Scientist: The target is a bacterial HIT-like protein, with this sequence: MSSIFTKIINGEIPSYKIYENEKVYAFLDIHPATRGHTLVVPKIEVDYFADVPADYATALMTAAQTISKALDQATGCKRTQLIIAGRDVPHTHIHLIPSENIGDIRTSDTLTFSDEEMEDIQEKIIAFL

The starting binder is a nanobody, with this sequence: EVQLVESGGGLVQPGGSLTLSCAASGFTFSDYIMAWYRQAPGKKRELVAYISPDGTTRYMKSVKGRFTISRDNAKNSVYLQMNSLRAEDTAVYYCAAFHWYSGDLYWGQGTLVTVSS

The predicted pose of the binder on its target:
């Protein structure tokens, strides 16, 4: 039992929670590429997306659609972009990145927000879910 | 081998101050999020504050404005300045280090803080 996302799901490490159901947990990335950058993860610890069971993969994509619409409204972005890269944390995660440009998906170019700024966007996203 | 060694705990009166220190070794300190957790008798361990490698901090609501977390990467150390202490701050305080990407999570042995008249 070891990935940081499993620890977040279990409440051992705090998160800015956005959405949760029986299969999926979503929260703000604390190293965001853009304001509102959200991670959507399965409640099972599977490293590679291709190995995710079909029911969890379906739940992930459905949640990602719902959350992306809320992100668009909360941030006013042109479009939320979706990426699954999977090299950084050995737990499948979908990046939802509110974006103006294609290049905004660069997860290595991160921004810093205060706790208050993070709580503000968290609340705005939840209001549109 | 990873070690996190806390110090600075003790008995203090309400309204007083303490500084906790944690000396770290056995990992690349500057790559880790450093944190303080606490566990009061009969309660679950809870996050008090953390500080990211880039200096971003987060505090639990009840300690905002009273506690300050800081780090010194040259000394591989993290600190918690606790001001305006209250009885509810009484707990064993644990230094923790976690790496956002690998999921590594290390704990210190804890240092007791007692706030009492």
């Amino acid at each position: 039992m070891s990935s940081i996302f499993t620890k977040i799901i279990n409440g051992e490490i705090p998160s800015y929670k956005i959405y949760e159901n029986e299969k999926v947990y979503a929260f703000l990335d604390i190293h965001p590429a853009t304001r509102g950058h959200t991670l959507v993860v399965p409640k099972i610890e599977v490293d590679y997306f291709a190995d995710v069971p079909a029911d969890y993969a379906t739940a992930l994509m459905t949640a990602a659609q719902t959350i992306s619409k809320a992100l668009d409204q909360a941030t006013g972005c042109k479009r939320t972009q979706l990426i699954i890269a999977g090299r950084d944390v050995p737990h499948t995660h979908i990046h939802l990145i509110p974006s103006e440009n294609i290049g905004d998906i660069r997860t290595s170019d991160t921004l810093t927000f205060s706790d208050e700024e993070m709580e503000d966007i968290q609340e705005k996203i939840i209001a549109f879910l | 081998e990873v070690q996190l060694v806390e110090s600075g705990g003790g008995l203090v009166q309400p309204g007083g101050s303490l500084t906790l220190s944690c000396a770290a070794s056995g990992f690349t300190f500057s790559d880790y999020i450093m944190a303080w957790y606490r566990q009061a008798p009969g309660k679950k361990r809870e996050l008090v504050a953390y500080i990211s490698p880039d200096g971003t901090t987060r505090y639990m609501k009840s300690v905002k404005g009273r506690f300050t977390i800081s780090r010194d990467n040259a000394k591989n150390s993290v600190y918690l300045q606790m001001n305006s202490l209250r009885a509810e701050d009484t707990a064993v305080y644990y230094c923790a280090a976690f790496h956002w990407y690998s999921g590594d999570l290390y704990w210190g042995q804890g240092t007791l803080v007692t706030v009492s008249s």

What does the site look like?

Colleague: All the structures and binding effects here are computed, with no experiment behind them. Numbering runs sequentially along each chain, without an antibody scheme.

The binder's CDR3 sets F98 and W100 against a hydrophobic patch that includes target I4, I8, I13 and I30. Binder R58 in CDR2 and K64 in the framework form salt bridges with an acidic stretch around target D115. Also in the framework, Y37 hydrogen-bonds to the backbone of target E12, and L47 rests on target P14.

Scientist: Call the best design at each point the parent. True or false: relative to the start, binder replacements Y50->F and R58->Y would favor binding.

Colleague: False; they are predicted to disfavor it, so the parent stays. In CDR2, Y50 only grazes target I30, while R58 lies against target Y16 and pairs with D115. The variant has no reliable pose. Tyrosine cannot form that salt bridge, a plausible cost, though losing the hydroxyl at 50 may also matter.

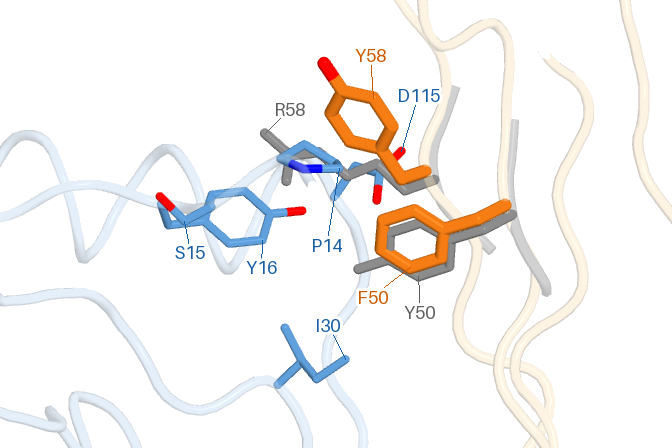
Binder R58->Y and Y50->F, with old side chains in gray, new ones in orange, and target P14, S15, Y16, I30 and D115 in blue. These views use one predicted model apiece and draw its polar contacts as dashes; some don't hold up in repeat predictions, and the text doesn't count them.

Scientist: Does D54->E with F98->W weaken binding?

Colleague: No, it greatly strengthens predicted binding, and this variant becomes the parent. In CDR3, W98 keeps the phenylalanine's contacts with target I4 and I13 and adds P14, although binder W100 loses target I4. In CDR2, D54 hydrogen-bonds to target T112, whereas E54 merely brushes T112 and H31. The larger ring may cover the hydrophobic patch better, but the two replacements share the result.

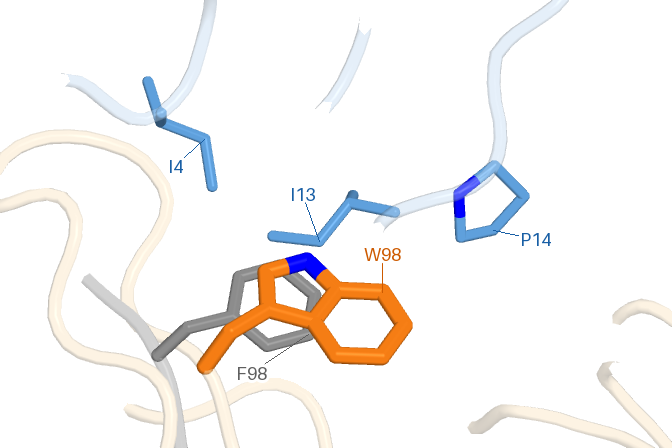
Binder F98->W beside target I4, I13 and P14.

Scientist: Is I33->T with T56->N expected to enhance or reduce affinity?

Colleague: It is expected to enhance it, and both carry forward. In CDR1, I33 lightly touches target I30, while T33 has no consistent partner. In CDR2, T56 rests on target S114, while N56 skims T112 and F113. These thinner contacts don't explain the gain. Binder W100 now reaches target F5, so the benefit could be indirect.

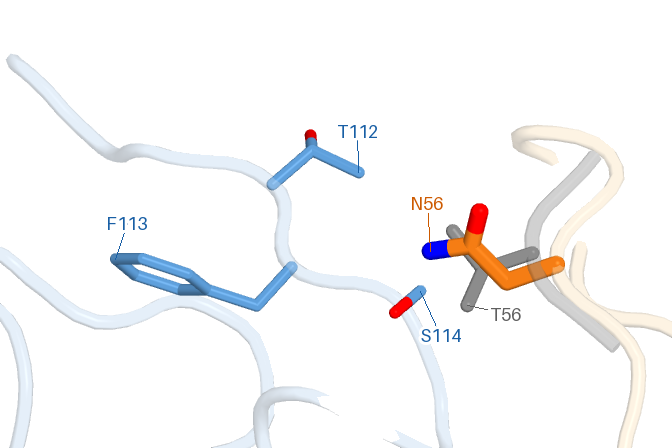
Binder T56->N beside target T112, F113 and S114.

Scientist: True or false: E54->R with G103->L would improve on the parent's binding.

Colleague: False; predicted binding is far weaker, and neither is kept. Binder E54 only grazes target H31, while G103 in CDR3 hydrogen-bonds through its backbone to target K7. The variant cannot be placed with confidence. Leucine may crowd a close backbone approach, and the charge reversal at 54 could contribute.

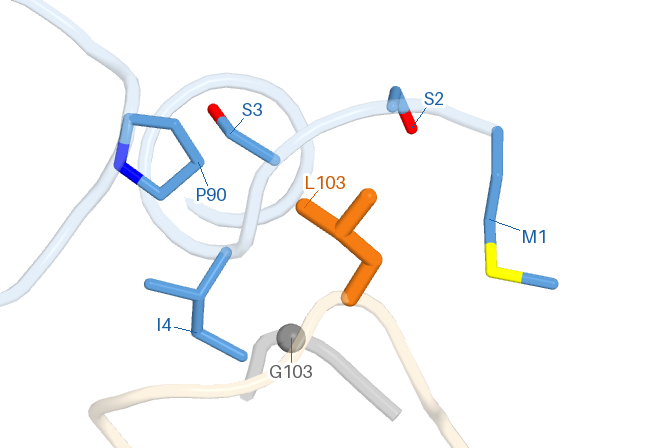
Binder G103->L with target M1, S2, S3, I4 and P90.

Scientist: Do W100->F and Y101->K, both in CDR3, weaken binding?

Colleague: Yes, sharply in the prediction, so the parent stands. Binder W100 spans target I4, F5, I8, F27, I30 and H31, but F100 retains only I4. Binder Y101 hydrogen-bonds to target H31 and lies against H31 and D88, whereas K101 hardly reaches D88 despite their opposite charges. The loop appears to give up packing without gaining a salt bridge.

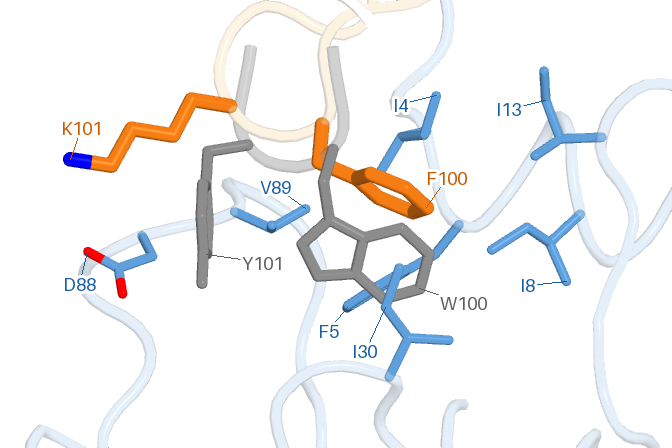
Binder W100->F and Y101->K with target I4, F5, I8, I13, I30, D88 and V89.

Scientist: Should we expect E54->K with W98->Y to raise or lower affinity?

Colleague: Expect it to fall a long way; both are dropped. The parent's W98 covers target I4, I13 and P14, and its E54 sits at the edge of target H31. No dependable pose emerges for the variant. The smaller, more polar tyrosine may suit that patch poorly, but a positive charge at 54 again complicates the reading.

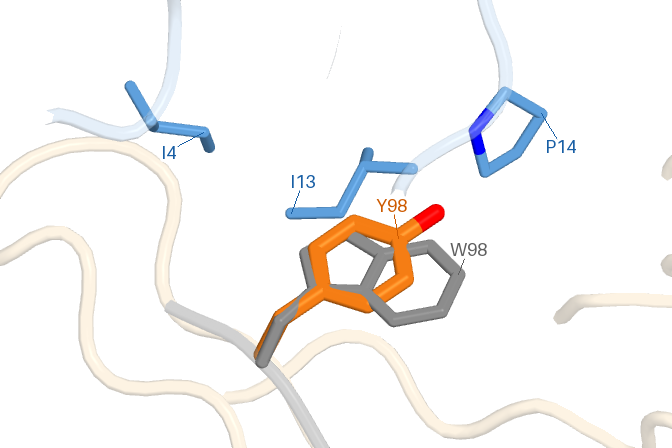
Binder W98->Y beside target I4, I13 and P14.

Scientist: True or false: W98->L with G103->Q would favor binding.

Colleague: False; the pair is computed to disfavor it strongly, leaving the parent unchanged. At stake are binder W98's packing on target I4, I13 and P14 and binder G103's backbone bond to target K7. The new contacts are uncertain. Leucine offers less surface than tryptophan, and glutamine adds bulk where the loop may need glycine's flexibility.

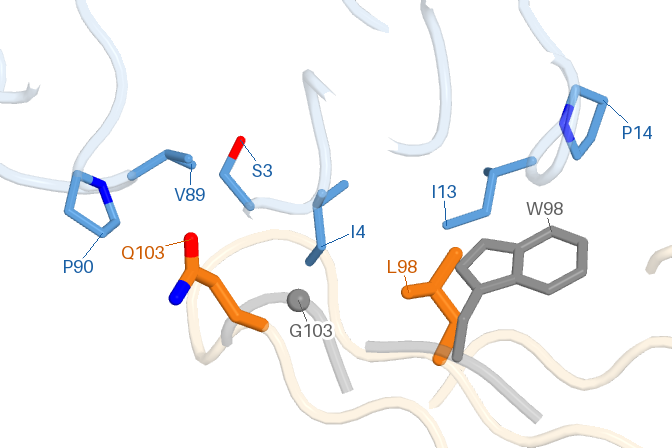
Binder G103->Q and W98->L with target S3, I4, I13, P14, V89 and P90.

Scientist: Does G103->D with L105->A weaken binding?

Colleague: Yes, modelled binding drops steeply, and the parent stays. Both CDR3 positions engage target K7, G103 through its backbone and L105 through side-chain packing. Aspartate might seem a natural partner for lysine, yet the variant finds no convincing pose. It may distort the loop, while alanine removes most of the leucine's nonpolar surface.

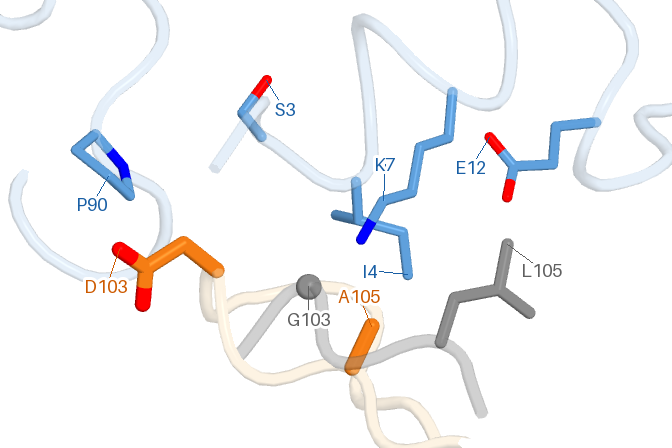
Binder G103->D and L105->A with target S3, I4, K7, E12 and P90.

Scientist: Is W100->Y with Y101->V expected to be affinity-enhancing or affinity-reducing?

Colleague: It is expected to be enhancing, and this is the new parent. Binder Y100 keeps target I4 and I30 from the tryptophan's broader footprint. Binder V101 gives up the hydrogen bond to target H31 and only brushes D88. The contacts don't account for the improvement. They also suggest that lost packing alone cannot explain the earlier F100 and K101 variant.

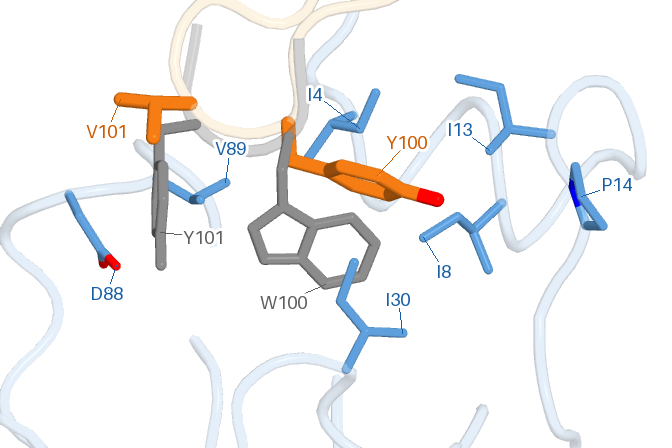
Binder W100->Y and Y101->V with target I4, I8, I13, P14, I30, D88 and V89.

Scientist: True or false: relative to this parent, T57->K with W98->F would favor binding.

Colleague: False; predicted binding is much weaker, so neither carries forward. In CDR2, threonine and lysine at 57 both just graze target D115. At binder 98, either ring lies against target I13 and P14. Unchanged partners leave the drop unexplained, though tryptophan may cover them more fully.

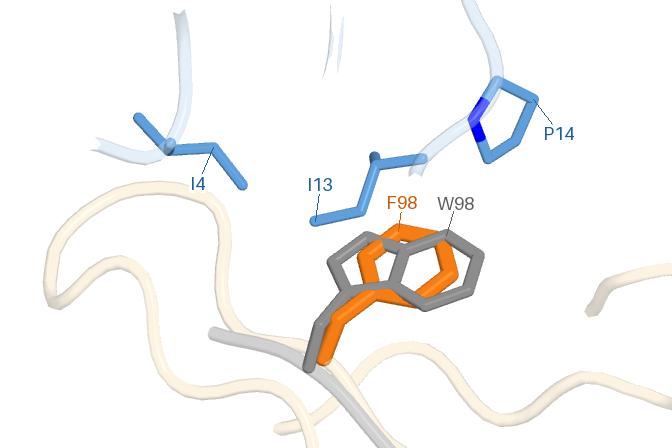
Binder W98->F beside target I4, I13 and P14.

Scientist: Do H99->F and D104->F weaken binding?

Colleague: Yes, by a wide predicted margin, and the parent is retained. These CDR3 residues are peripheral, with H99 skimming target I4 and D104 skimming target M1. The variant's placement is unreliable, so contacts say little. Perhaps the polar originals support a loop shape that the phenylalanines disturb.

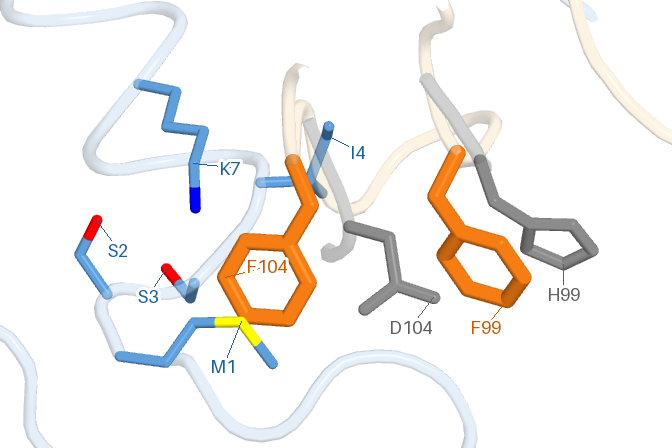
Binder D104->F and H99->F, overlaid on the parent's pose, with target M1, S2, S3, I4 and K7.

Scientist: Would Y50->D with L105->T be expected to enhance or reduce affinity?

Colleague: A large reduction is expected, so both are left behind. Binder Y50 rests on target P14 in this parent, and D50 scarcely reaches it. Binder L105 lies against target K7 and E12; T105 keeps K7 and adds a hydrogen bond to it, but loses E12.

Elsewhere, binder W98 picks up target I4 and binder R58 picks up target P14. However, R58 loses its hydrogen bond to the target's S15 backbone and its salt bridge with D115. The new aspartate may draw the arginine away from those partners.

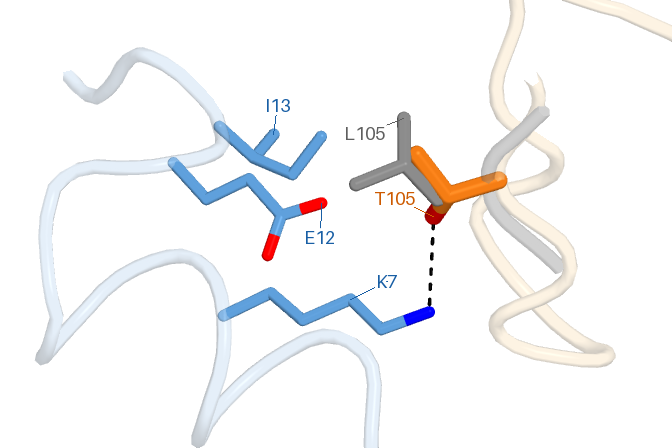
Binder L105->T beside target K7, E12 and I13.

Scientist: True or false: E54->D with W98->F would favor binding.

Colleague: False; restoring these starting residues is predicted to disfavor it heavily, and the parent holds. Binder E54 brushes target H31, while D54 makes no lasting contact. Binder F98 meets target I13 and P14 just as W98 does, so the contacts offer little explanation. Both variants that restore F98 fare badly, which points toward ring size without isolating it.

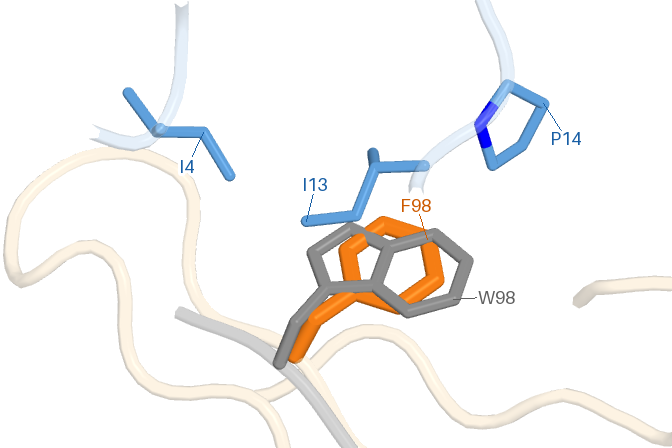
Binder W98->F with target I4, I13 and P14.

Scientist: Does W98->E with Y100->V weaken binding?

Colleague: Yes, computed binding is far poorer, and neither is adopted. The parent's W98 covers target I13 and P14, and its Y100 covers target I4 and I30. The variant has no trustworthy pose. Burying glutamate against nonpolar residues would probably be costly, and valine may be too short to stand in for tyrosine.

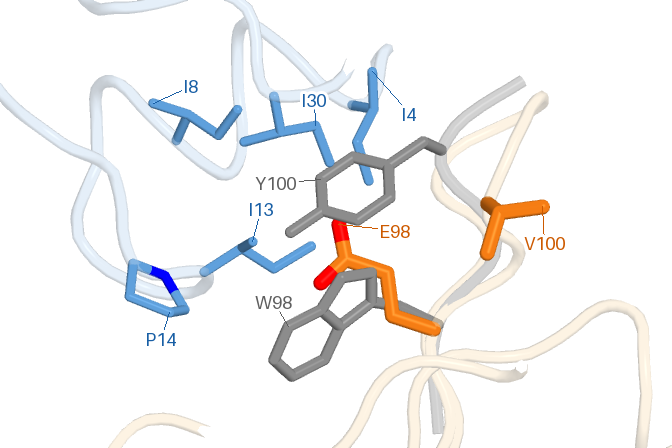
Binder Y100->V and W98->E, overlaid on the parent's pose, with target I4, I8, I13, P14 and I30.

Scientist: Is R58->T with W98->N expected to raise or lower affinity?

Colleague: It is expected to lower it greatly, so the parent remains. Binder R58 bonds to the target's S15 backbone, lies against Y16 and pairs with D115, while binder W98 covers target I13 and P14. Where the variant sits is uncertain. Threonine lacks arginine's reach and charge, and asparagine is small and polar, so both regions probably suffer.

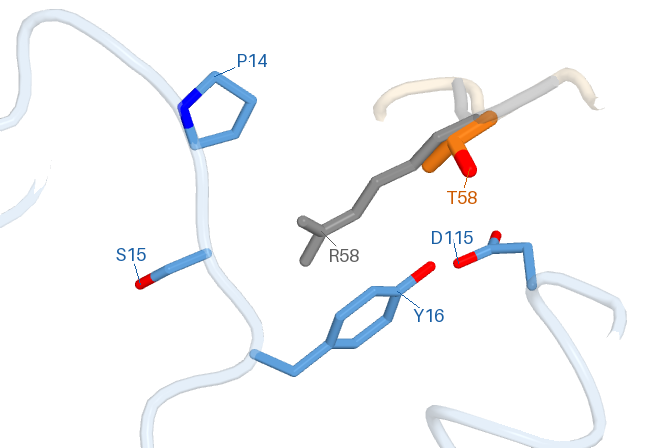
Binder R58->T, overlaid on the parent's pose, with target P14, S15, Y16 and D115.

Scientist: Which design ranks highest overall?

Colleague: The one carrying I33->T, D54->E, T56->N, F98->W, W100->Y and Y101->V. Its predicted binding is far better than the start's, and its interface is modelled with confidence. Its sequence is: EVQLVESGGGLVQPGGSLTLSCAASGFTFSDYTMAWYRQAPGKKRELVAYISPEGNTRYMKSVKGRFTISRDNAKNSVYLQMNSLRAEDTAVYYCAAWHYVSGDLYWGQGTLVTVSS

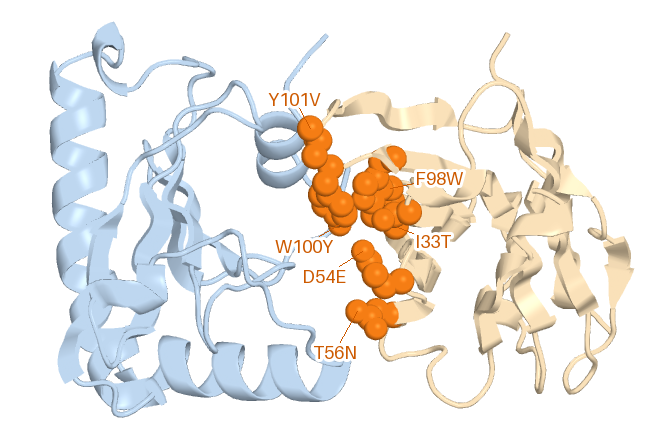
The whole final complex, with the target in pale blue, the binder in pale orange and side chains that differ from the start as orange spheres.

Scientist: So what does this target want from a binder?

Colleague: Replacements come in pairs here, so preferences at single positions are inferences. The predictions favor aromatic cover for the hydrophobic patch, with tryptophan at binder 98 over target I13 and P14, and tyrosine at 100, alongside valine at 101, over target I4 and I30. Binder L47 and Y50 add packing on target P14.

Around that patch, they favor long positive side chains facing the target's acids: binder R58 at target D115 and the unvaried binder K64 at target D115 and E119. Binder G103 and L105 suit target K7, through a backbone bond and nonpolar packing, while binder Y37 bonds to the target's E12 backbone.

They disfavor variants with a smaller residue at binder 98, a side chain at 103, a shorter one at 105, a positive charge at 54, aspartate at 50, phenylalanines at 99 and 104, or no arginine at 58.